A loop tyrosine, ringed by heavy-chain side chains, marks the site where this antibody Fv is modelled on a GntR-family transcriptional regulator from Amedibacillus dolichus. All structures and binding outcomes here are computed predictions, not measurements.

Target: MNFQNERPIYLQIVEQMEMKIMSGYYPKGSKLPTVRELAMQYKVNPNTMQKAFVELEQRGLVFAKRTSGRYVSENESVIENVKQQAAKAKTQEYIRYVRQLGLEEEDILRLFKECGKGENDEHS

Starting Fv: VH: EVQLVQSGAEVKKPGESLKISCKGSGYRFSLYIIGWVRQMPGKGLEWMGDIYPELGFKTYSEKFKVQVTISADKSISTAYLQWSSLKASDTAMYYCARSRNRGGNPATRALAYWGQGTLVTVSS VL: DIVMTQTPLSLSVTPGQPASISCRSSQSLLLNDGKSRVHWYLQKPGQSPQLLIYKVSNRASGVPDRFSGSGSGTDFTLKISRVEAEDVGVYYCSQSNAIPITFGQGTKVEIK

Predicted starting complex, target first:
């Protein structure tokens, strides 16, 4: 597992799980793998995985059913908001970096158009 | 036109390894989930697991997680199903199938496009 | 795992007559929006499965309008208003509400 030393391991797991939810790999309302199963997949202590689930629940992305396990939220607006905030943060990072290189607002827009050219895909 | 083309039929002995392939064309391969479905002779359909090639996410049915490996190579638009040691009970037809929706919410995991199947015969 | 139970397992139909296949899940598949991730597939003799209906009632591309799906909660139905010779095969329901994805046992439809 390629965890970074600078950040808590459970938060890195939260980021991975958020991406699975935002990408639709774990669809809204779906039942998630167990704490034990995910701990084995991530090669972490079950307590670390439990801590990641607590954080996901606090963010509203996951909820527990008492005897059934854990599920992805059915609240599409919560998931969409997390997706939009993640996209916004990456865009701000890009803009800051390009400005640090001394490129202007015109260059920022041109680069988006150039890098995105011809990349259209059907959404169902 | 979306197509999934699977590798040809295989005749194997117990204990041998095998890797079968599923090549996708006519769409952005990495952005859709590819699932594997087993059909034993005269039997129904069993979901084995899937892969989201863009992000490398994969999930196995509990029944199959120790018996097979699912993988993908985005550079050649190909998904794989692999055994390290075949058993006679692995004799079956194996289908790859692509999800209807690309990754992202909402994803349904309806299997909209199917390969032609790979017949694997493991004779003792 | 969510068990999907189909009835009947075999169906013999006079051409031009309707057919109905039932699928029952072992737990509710009702989502907050009133929808369920229940799908129907047809496997014609010697062919790969093909998607007929997704999300209970939506026909897949190219599927004739004589096929319709309905249901809610735990009970789902596929109807064929007028069975034709090309409709022969095994019909499977499936759910993708939970991982693992599970299929019903299949319903073999024949022309008598």
């Amino acid at each position: 597992m390629n965890f970074q030393n600078e950040r808590p391991i459970y938060l890195q797991i939260v980021e991975q799980m958020e991406m699975k939810i935002m990408s639709g790999y774990y669809p809204k309302g779906s039942k998630l793998p167990t704490v034990r199963e995910l701990a084995m997949q991530y090669k972490v202590n079950p307590n670390t995985m439990q801590k990641a689930f607590v954080e996901l629940e606090q963010r509203g992305l996951v909820f527990a059913k008492r005897t059934s396990g854990r599920y992805v939220s059915e609240n599409e607006s919560v998931i969409e908001n997390v997706k939009q905030q993640a996209a916004k943060a990456k865009t701000q990072e890009y803009i800051r970096y390009v400005r640090q290189l001394g490129l202007e607002e015109e260059d920022i827009l041109r680069l988006f158009k150039e890098c995105g050219k011809g990349e259209n895909d059907e959404h169902s | 036109e979306v197509q999934l083309v699977q590798s040809g039929a295989e005749v194997k002995k117990p204990g041998e390894s095998l890797k079968i392939s599923c090549k996708g064309s006519g769409y952005r391969f990495s952005l859709y989930i590819i699932g594997w479905v087993r059909q034993m002779p005269g039997k129904g359909l069993e979901w084995m697991g899937d892969i989201y090639p863009e992000l490398g996410f994969k999930t196995y049915s509990e029944k199959f997680k120790v018996q097979v490996t699912i993988s993908a190579d985005k550079s050649i638009s190909t998904a794989y199903l692999q055994w390290s040691s075949l058993k006679a009970s692995d004799t079956a037809m194996y289908y790859c199938a692509r999800s209807r929706n690309r990754g992202g919410n909402p994803a349904t995991r309806a299997l909209a496009y199917w390969g032609q199947g790979t017949l694997v015969t493991v004779s003792s | 795992d969510i068990v999907m139970t189909q009835t009947p397992l075999s169906l013999s139909v006079t051409p031009g007559q309707p057919a109905s296949i039932s699928c029952r899940s072992s737990q509710s598949l009702l989502l907050n929006d009133g929808k369920s991730r229940v799908h129907w597939y047809l496997q014609k003799p010697g062919q790969s499965p093909q998607l007929l209906i997704y999300k209970v009632s939506n026909r897949a591309s190219g599927v004739p309008d004589r096929f319709s799906g309905s249901g809610s909660g735990t009970d789902f139905t596929l109807k064929i208003s007028r069975v034709e010779a090309e409709d022969v095969g095994v019909y499977y329901c499936s759910q993708s509400n939970a991982i693992p994805i599970t299929f019903g046992q299949g319903t073999k439809v024949e022309i008598k």

The prefixes H: and L: mark the binder's heavy and light chains, each numbered sequentially; target residues have no prefix. The tyrosine is Y25, and beside it the light chain meets Y26 through G29 and E74. Each round mutates the best design so far and is compared with it. Mutations carry forward only where stated.

Problem: In CDR-H3, H:N105 only grazes G24. What does H:N105Y do?

Solution: It is predicted to boost binding and is kept. The tyrosine merely brushes S23 and G24, so its own contacts do not explain the gain. Elsewhere, H:D50 settles against Y25 and L:Q27 hydrogen-bonds to K31, although L:D1 nears the similarly charged E37.

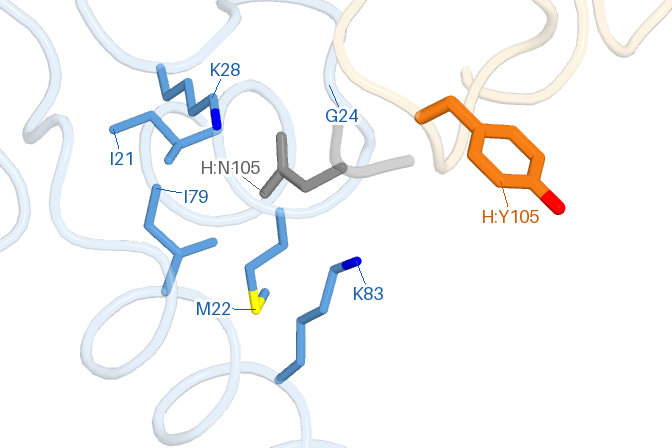
H:N105Y is shown with the old side chain gray, the new one orange, and target residues, including G24, K28 and I79, blue. These views use one predicted model apiece and draw its polar contacts as dashes; some don't hold up in repeat predictions, and the text doesn't count them.

Problem: In CDR-L3, L:I99 rests against Y26 and P33 and shares a backbone hydrogen bond with K31. How does L:I99V fare?

Solution: It underperforms in silico. Valine keeps only a glancing contact with K31, and the L:Q27 bond to K31 disappears. One carbon shorter, it probably cannot reach the nonpolar rings of Y26 and P33.

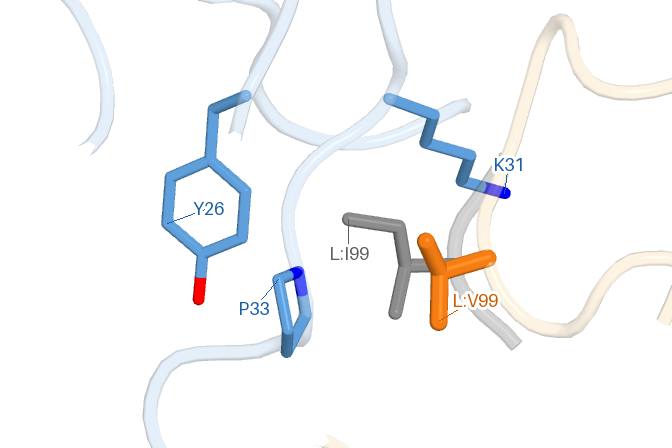
L:I99V is shown with Y26, K31 and P33.

Problem: H:Y105 brushes S23 and G24, while L:L31 in CDR-L1 lies against G29 and E74. What follows from H:Y105T + L:L31F?

Solution: The variant is predicted to bind far more weakly, with no reliable placement on the target. Phenylalanine may be too bulky beside G29, but losing the tyrosine could also contribute.

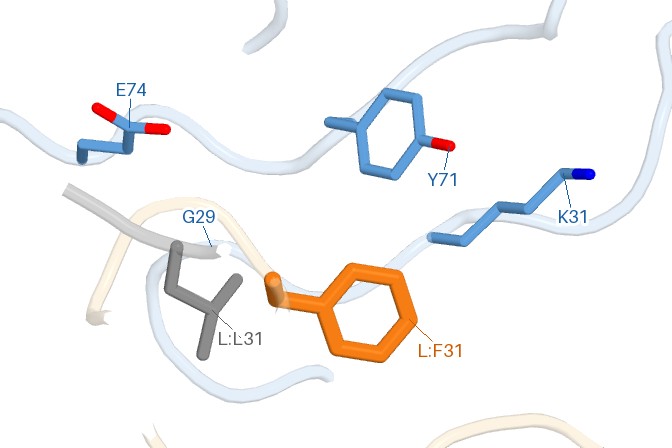
L:L31F is shown with G29, K31, Y71 and E74.

Problem: In CDR-H2, H:D50 touches Y25 and hydrogen-bonds to it. What is the effect of H:D50T?

Solution: It is predicted to diminish binding sharply, leaving the complex's arrangement uncertain. A carboxylate is a good acceptor for a tyrosine hydroxyl, and the shorter, neutral threonine likely cannot replace it.

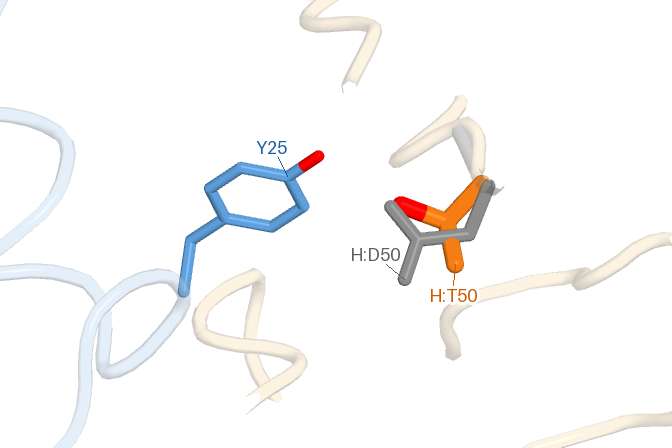
H:D50T, laid onto the earlier design's pose, is shown with Y25.

Problem: H:Y105 skims S23 and G24, and L:I99 contacts Y26, P33 and the K31 backbone. How does H:Y105F + L:I99A compare?

Solution: The pair underperforms in silico, and its contacts cannot be assigned with confidence. Alanine plausibly forfeits the same packing as valine, though the missing tyrosine hydroxyl may matter too.

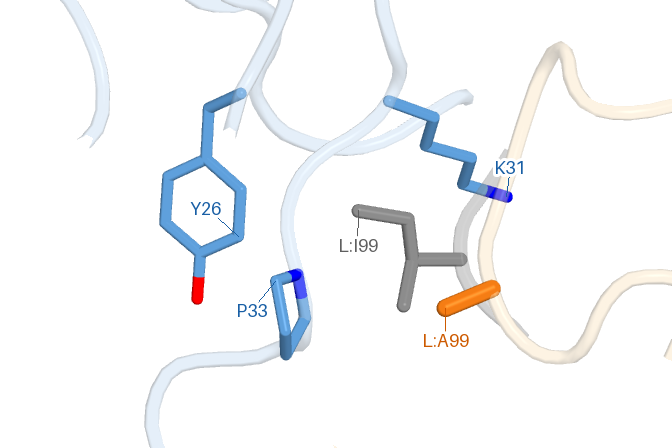
L:I99A is shown with Y26, K31 and P33.

Problem: H:G104 in CDR-H3 bonds backbone to backbone with S23. L:N32 in CDR-L1 lies against E74 and bonds to it through its own backbone. What does H:G104L + L:N32H do?

Solution: Predicted binding is much weaker, and no dependable pose emerges. Both mutations add bulk where the binder's backbone approaches the target, so either could cause crowding.

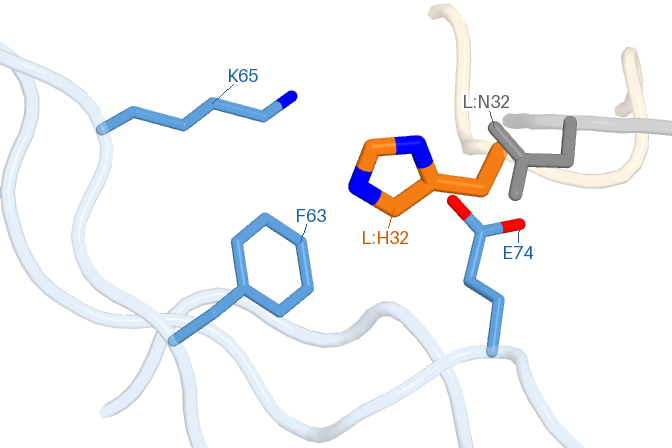
L:N32H, laid onto the earlier design's pose, is shown with F63, K65 and E74.

Problem: H:G103 in CDR-H3 grazes S23, and L:N97 in CDR-L3 shares a backbone hydrogen bond with K31. What happens with H:G103P + L:N97H?

Solution: This design is predicted to bind more tightly, and both mutations stay. Proline nestles against G24, and histidine preserves the K31 bond. L:N32 gains a hydrogen bond to E74, while L:I99 loses its bond to K31. Proline may stiffen the loop in a useful shape, but the credit cannot be divided.

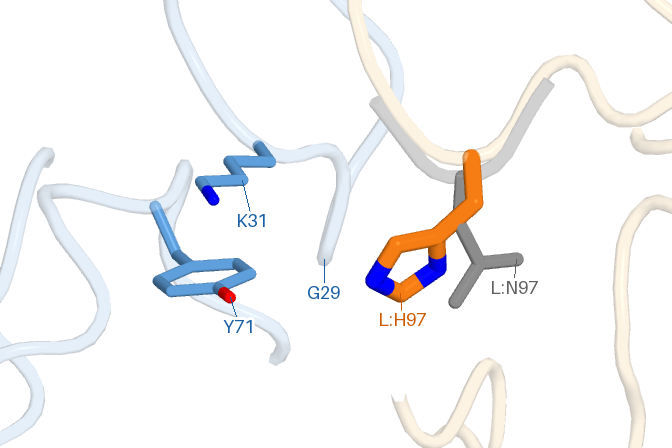
L:N97H is shown with G29, K31 and Y71.

Problem: In CDR-H2, H:Y52 leans on Y25, and H:F57 covers M19, K20 and Y25. How does H:Y52F + H:F57I fare?

Solution: It underperforms badly in silico, without a trustworthy pose. Isoleucine lacks phenylalanine's broad face and H:F52 lacks a hydroxyl; either change might loosen the enclosure around Y25.

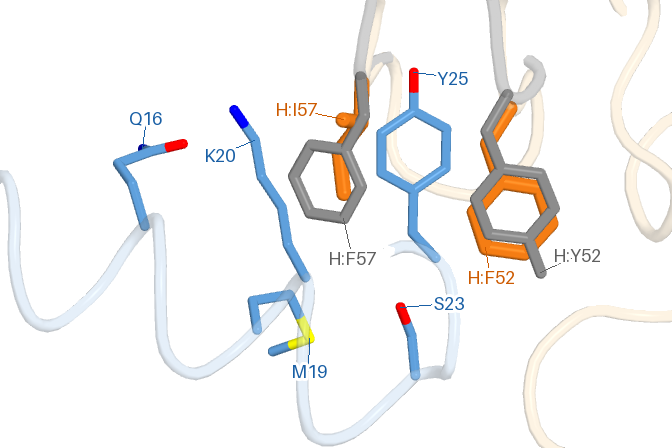
H:Y52F + H:F57I is shown with Q16, M19, K20, S23 and Y25.

Problem: Neither H:N101 nor H:P106 in CDR-H3 touches the target consistently. What comes of H:N101G + H:P106N?

Solution: The pair is predicted to boost binding and carries forward. H:G101 makes no lasting contact, and H:N106 only skims K28 and E76. Their neighbours change more: H:G104 bonds to the G24 backbone, and H:Y105 to the backbones of K28 and S73, although H:R109 packing against Y25 and some light-chain contacts with E74 are lost. Adding glycine and removing proline probably lets the loop reseat its tyrosine.

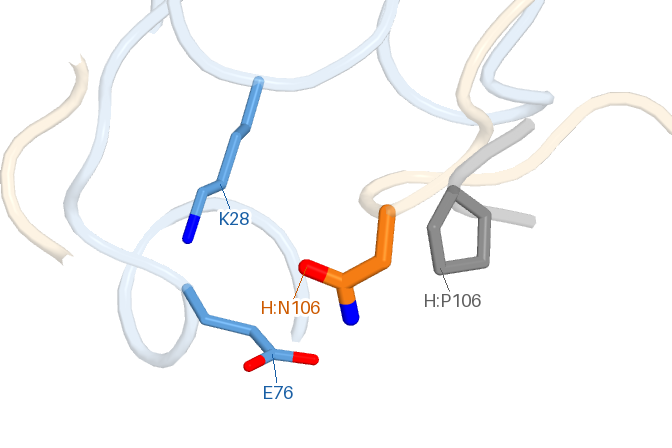
H:P106N is shown with K28 and E76.

Problem: H:K58 in CDR-H2 lightly touches Y25 and Q41. H:Y105 now lies against K28, E74, E76 and I79, bonding to the backbones of K28 and S73 through E76. What does H:K58I + H:Y105S do?

Solution: It is predicted to bind more weakly. Isoleucine keeps the lysine's light contacts, whereas serine retains only packing against K28. The lost tyrosine is therefore the likelier cause, though it is not tested alone.

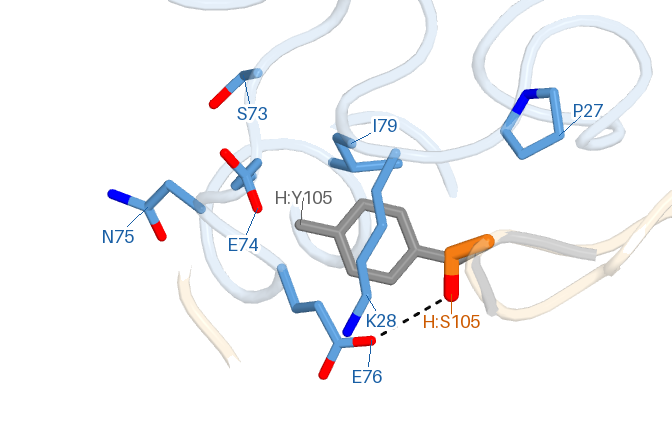
H:Y105S is shown with P27, K28, S73 through E76, and I79.

Problem: H:R102 in CDR-H3 hydrogen-bonds to H123. L:R37 in CDR-L1 rests on P27 and bonds to S30 and the K28 backbone. How does H:R102Q + L:R37I compare?

Solution: It is predicted to diminish binding greatly. Glutamine finds the E122 backbone, but isoleucine makes no stable contact, and H:Y105 loses its hold on K28. The reach and hydrogen-bond donors of L:R37 may help align this target loop, though both mutations remove positive charge.

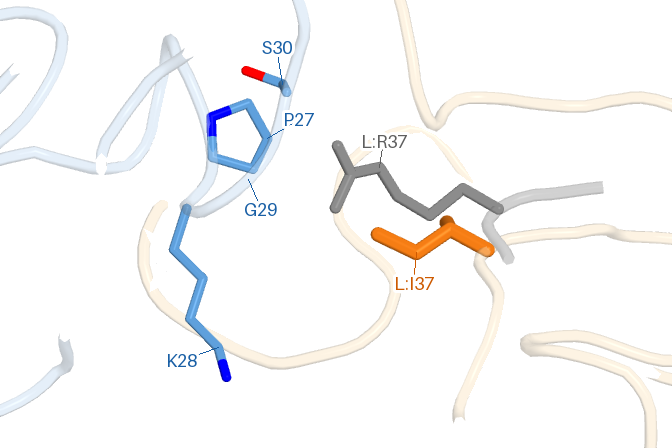
L:R37I is shown with P27, K28, G29 and S30.

Problem: H:R102 bonds to H123, and H:Y105 bridges K28 and the stretch from S73 to I79. What follows from H:R102F + H:Y105I?

Solution: The variant underperforms by a wide margin in silico. Phenylalanine finds no steady partner. Isoleucine keeps the K28 backbone bond and much of the packing, but has no hydroxyl for S73 through E76. The L:D33 salt bridge to K28 also breaks. Nonpolar bulk seems a poor replacement for these polar contacts.

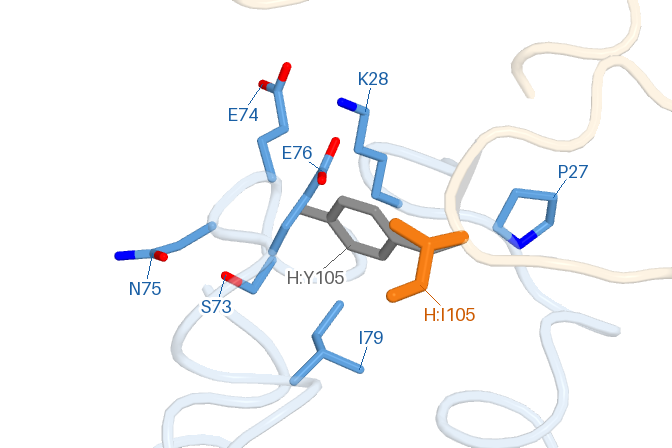
H:Y105I is shown with P27, K28, S73 through E76, and I79.

Problem: H:P103 sits against G24. What is the effect of H:P103S?

Solution: The design is predicted to bind far more weakly. Serine bonds to the S23 backbone, H:G104 switches from G24 to S23, and H:Y105 loses its bond to E76. This single mutation suggests that proline's rigid ring keeps the loop in register.

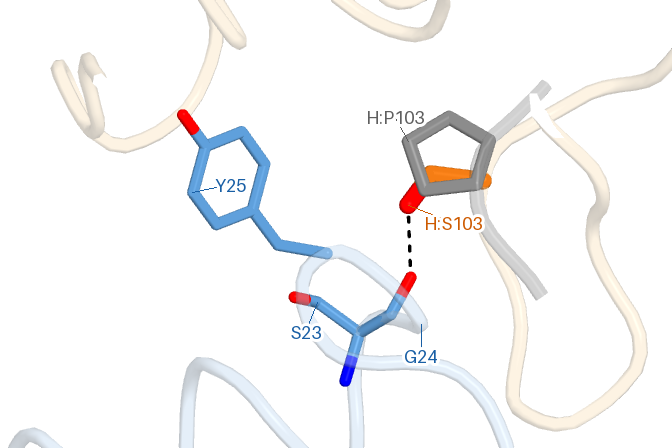
H:P103S is shown with S23, G24 and Y25.

Problem: H:Y105 engages K28, S73 through E76, and I79, while L:D33 in CDR-L1 forms a salt bridge with K28. What does H:Y105T + L:D33S do?

Solution: It is predicted to diminish binding. Threonine has no persistent contact, and serine just brushes E74. Both mutations give up a hold on K28, which new contacts from L:L31 and L:N32 to E74 apparently cannot offset.

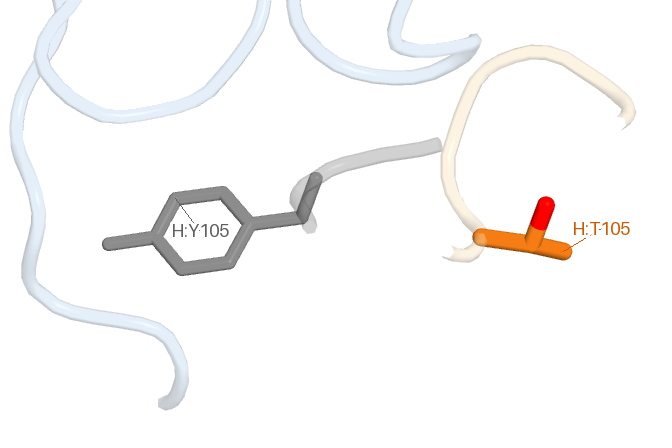
H:Y105T is shown with the old binder laid onto the new pose and no target residue close enough to draw.

Problem: H:Y105 spans K28 and the S73 to I79 stretch, and nearby H:A107 grazes P27. How does H:Y105S + H:A107N fare?

Solution: It underperforms in silico. Serine holds K28 and bonds to E76, while asparagine meets P27 and bonds to the G24 backbone. These contacts probably fall short of replacing the tyrosine's wider reach, the H:G104 bond to G24 and the L:D33 salt bridge, all lost here.

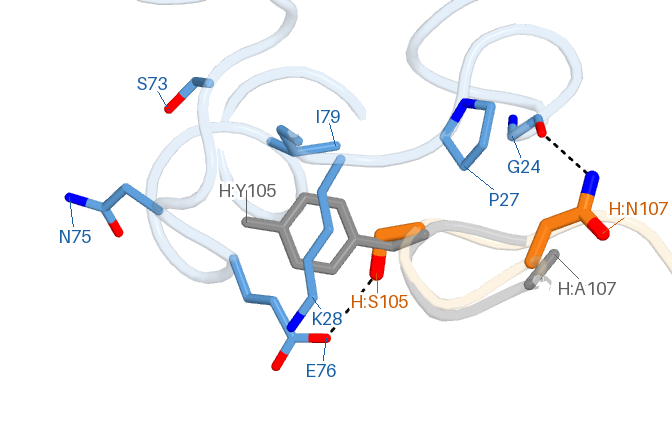
H:Y105S + H:A107N is shown with target residues including G24, P27, K28 and E76.

The best design overall carries H:N101G + H:G103P + H:N105Y + H:P106N + L:N97H. It far outperforms the start in silico, and its interface is modelled with confidence.

Final Fv: VH: EVQLVQSGAEVKKPGESLKISCKGSGYRFSLYIIGWVRQMPGKGLEWMGDIYPELGFKTYSEKFKVQVTISADKSISTAYLQWSSLKASDTAMYYCARSRGRPGYNATRALAYWGQGTLVTVSS VL: DIVMTQTPLSLSVTPGQPASISCRSSQSLLLNDGKSRVHWYLQKPGQSPQLLIYKVSNRASGVPDRFSGSGSGTDFTLKISRVEAEDVGVYYCSQSHAIPITFGQGTKVEIK

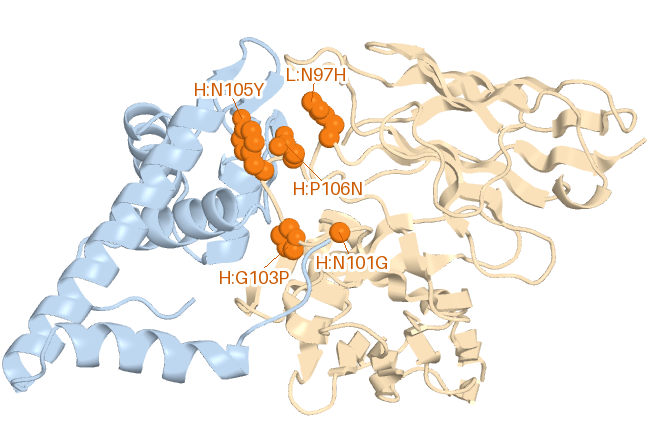
The final complex is shown with the target pale blue, the binder pale orange, and side chains that differ from the start as orange spheres.

The predictions favor a binder that encloses Y25, with a carboxylate at H:D50 and aromatic rings at H:Y52 and H:F57. In CDR-H3 they favor a rigid H:P103 against G24, and H:Y105, whose ring and hydroxyl reach from K28 to the backbone around E74, apparently helped by the more flexible pair H:G101 and H:N106. On the light chain, they favor the full nonpolar length of L:I99 against Y26 and P33.

Evidence from paired mutations alone also supports keeping H:G104, L:L31 and L:N32 no bulkier than they are, an acid at L:D33 facing K28, and long hydrogen-bond donors at L:R37 and H:R102. The models disfavor shortening the side chains that carry the interface, crowding close backbone contacts, and trading hydrogen-bonding groups for nonpolar bulk.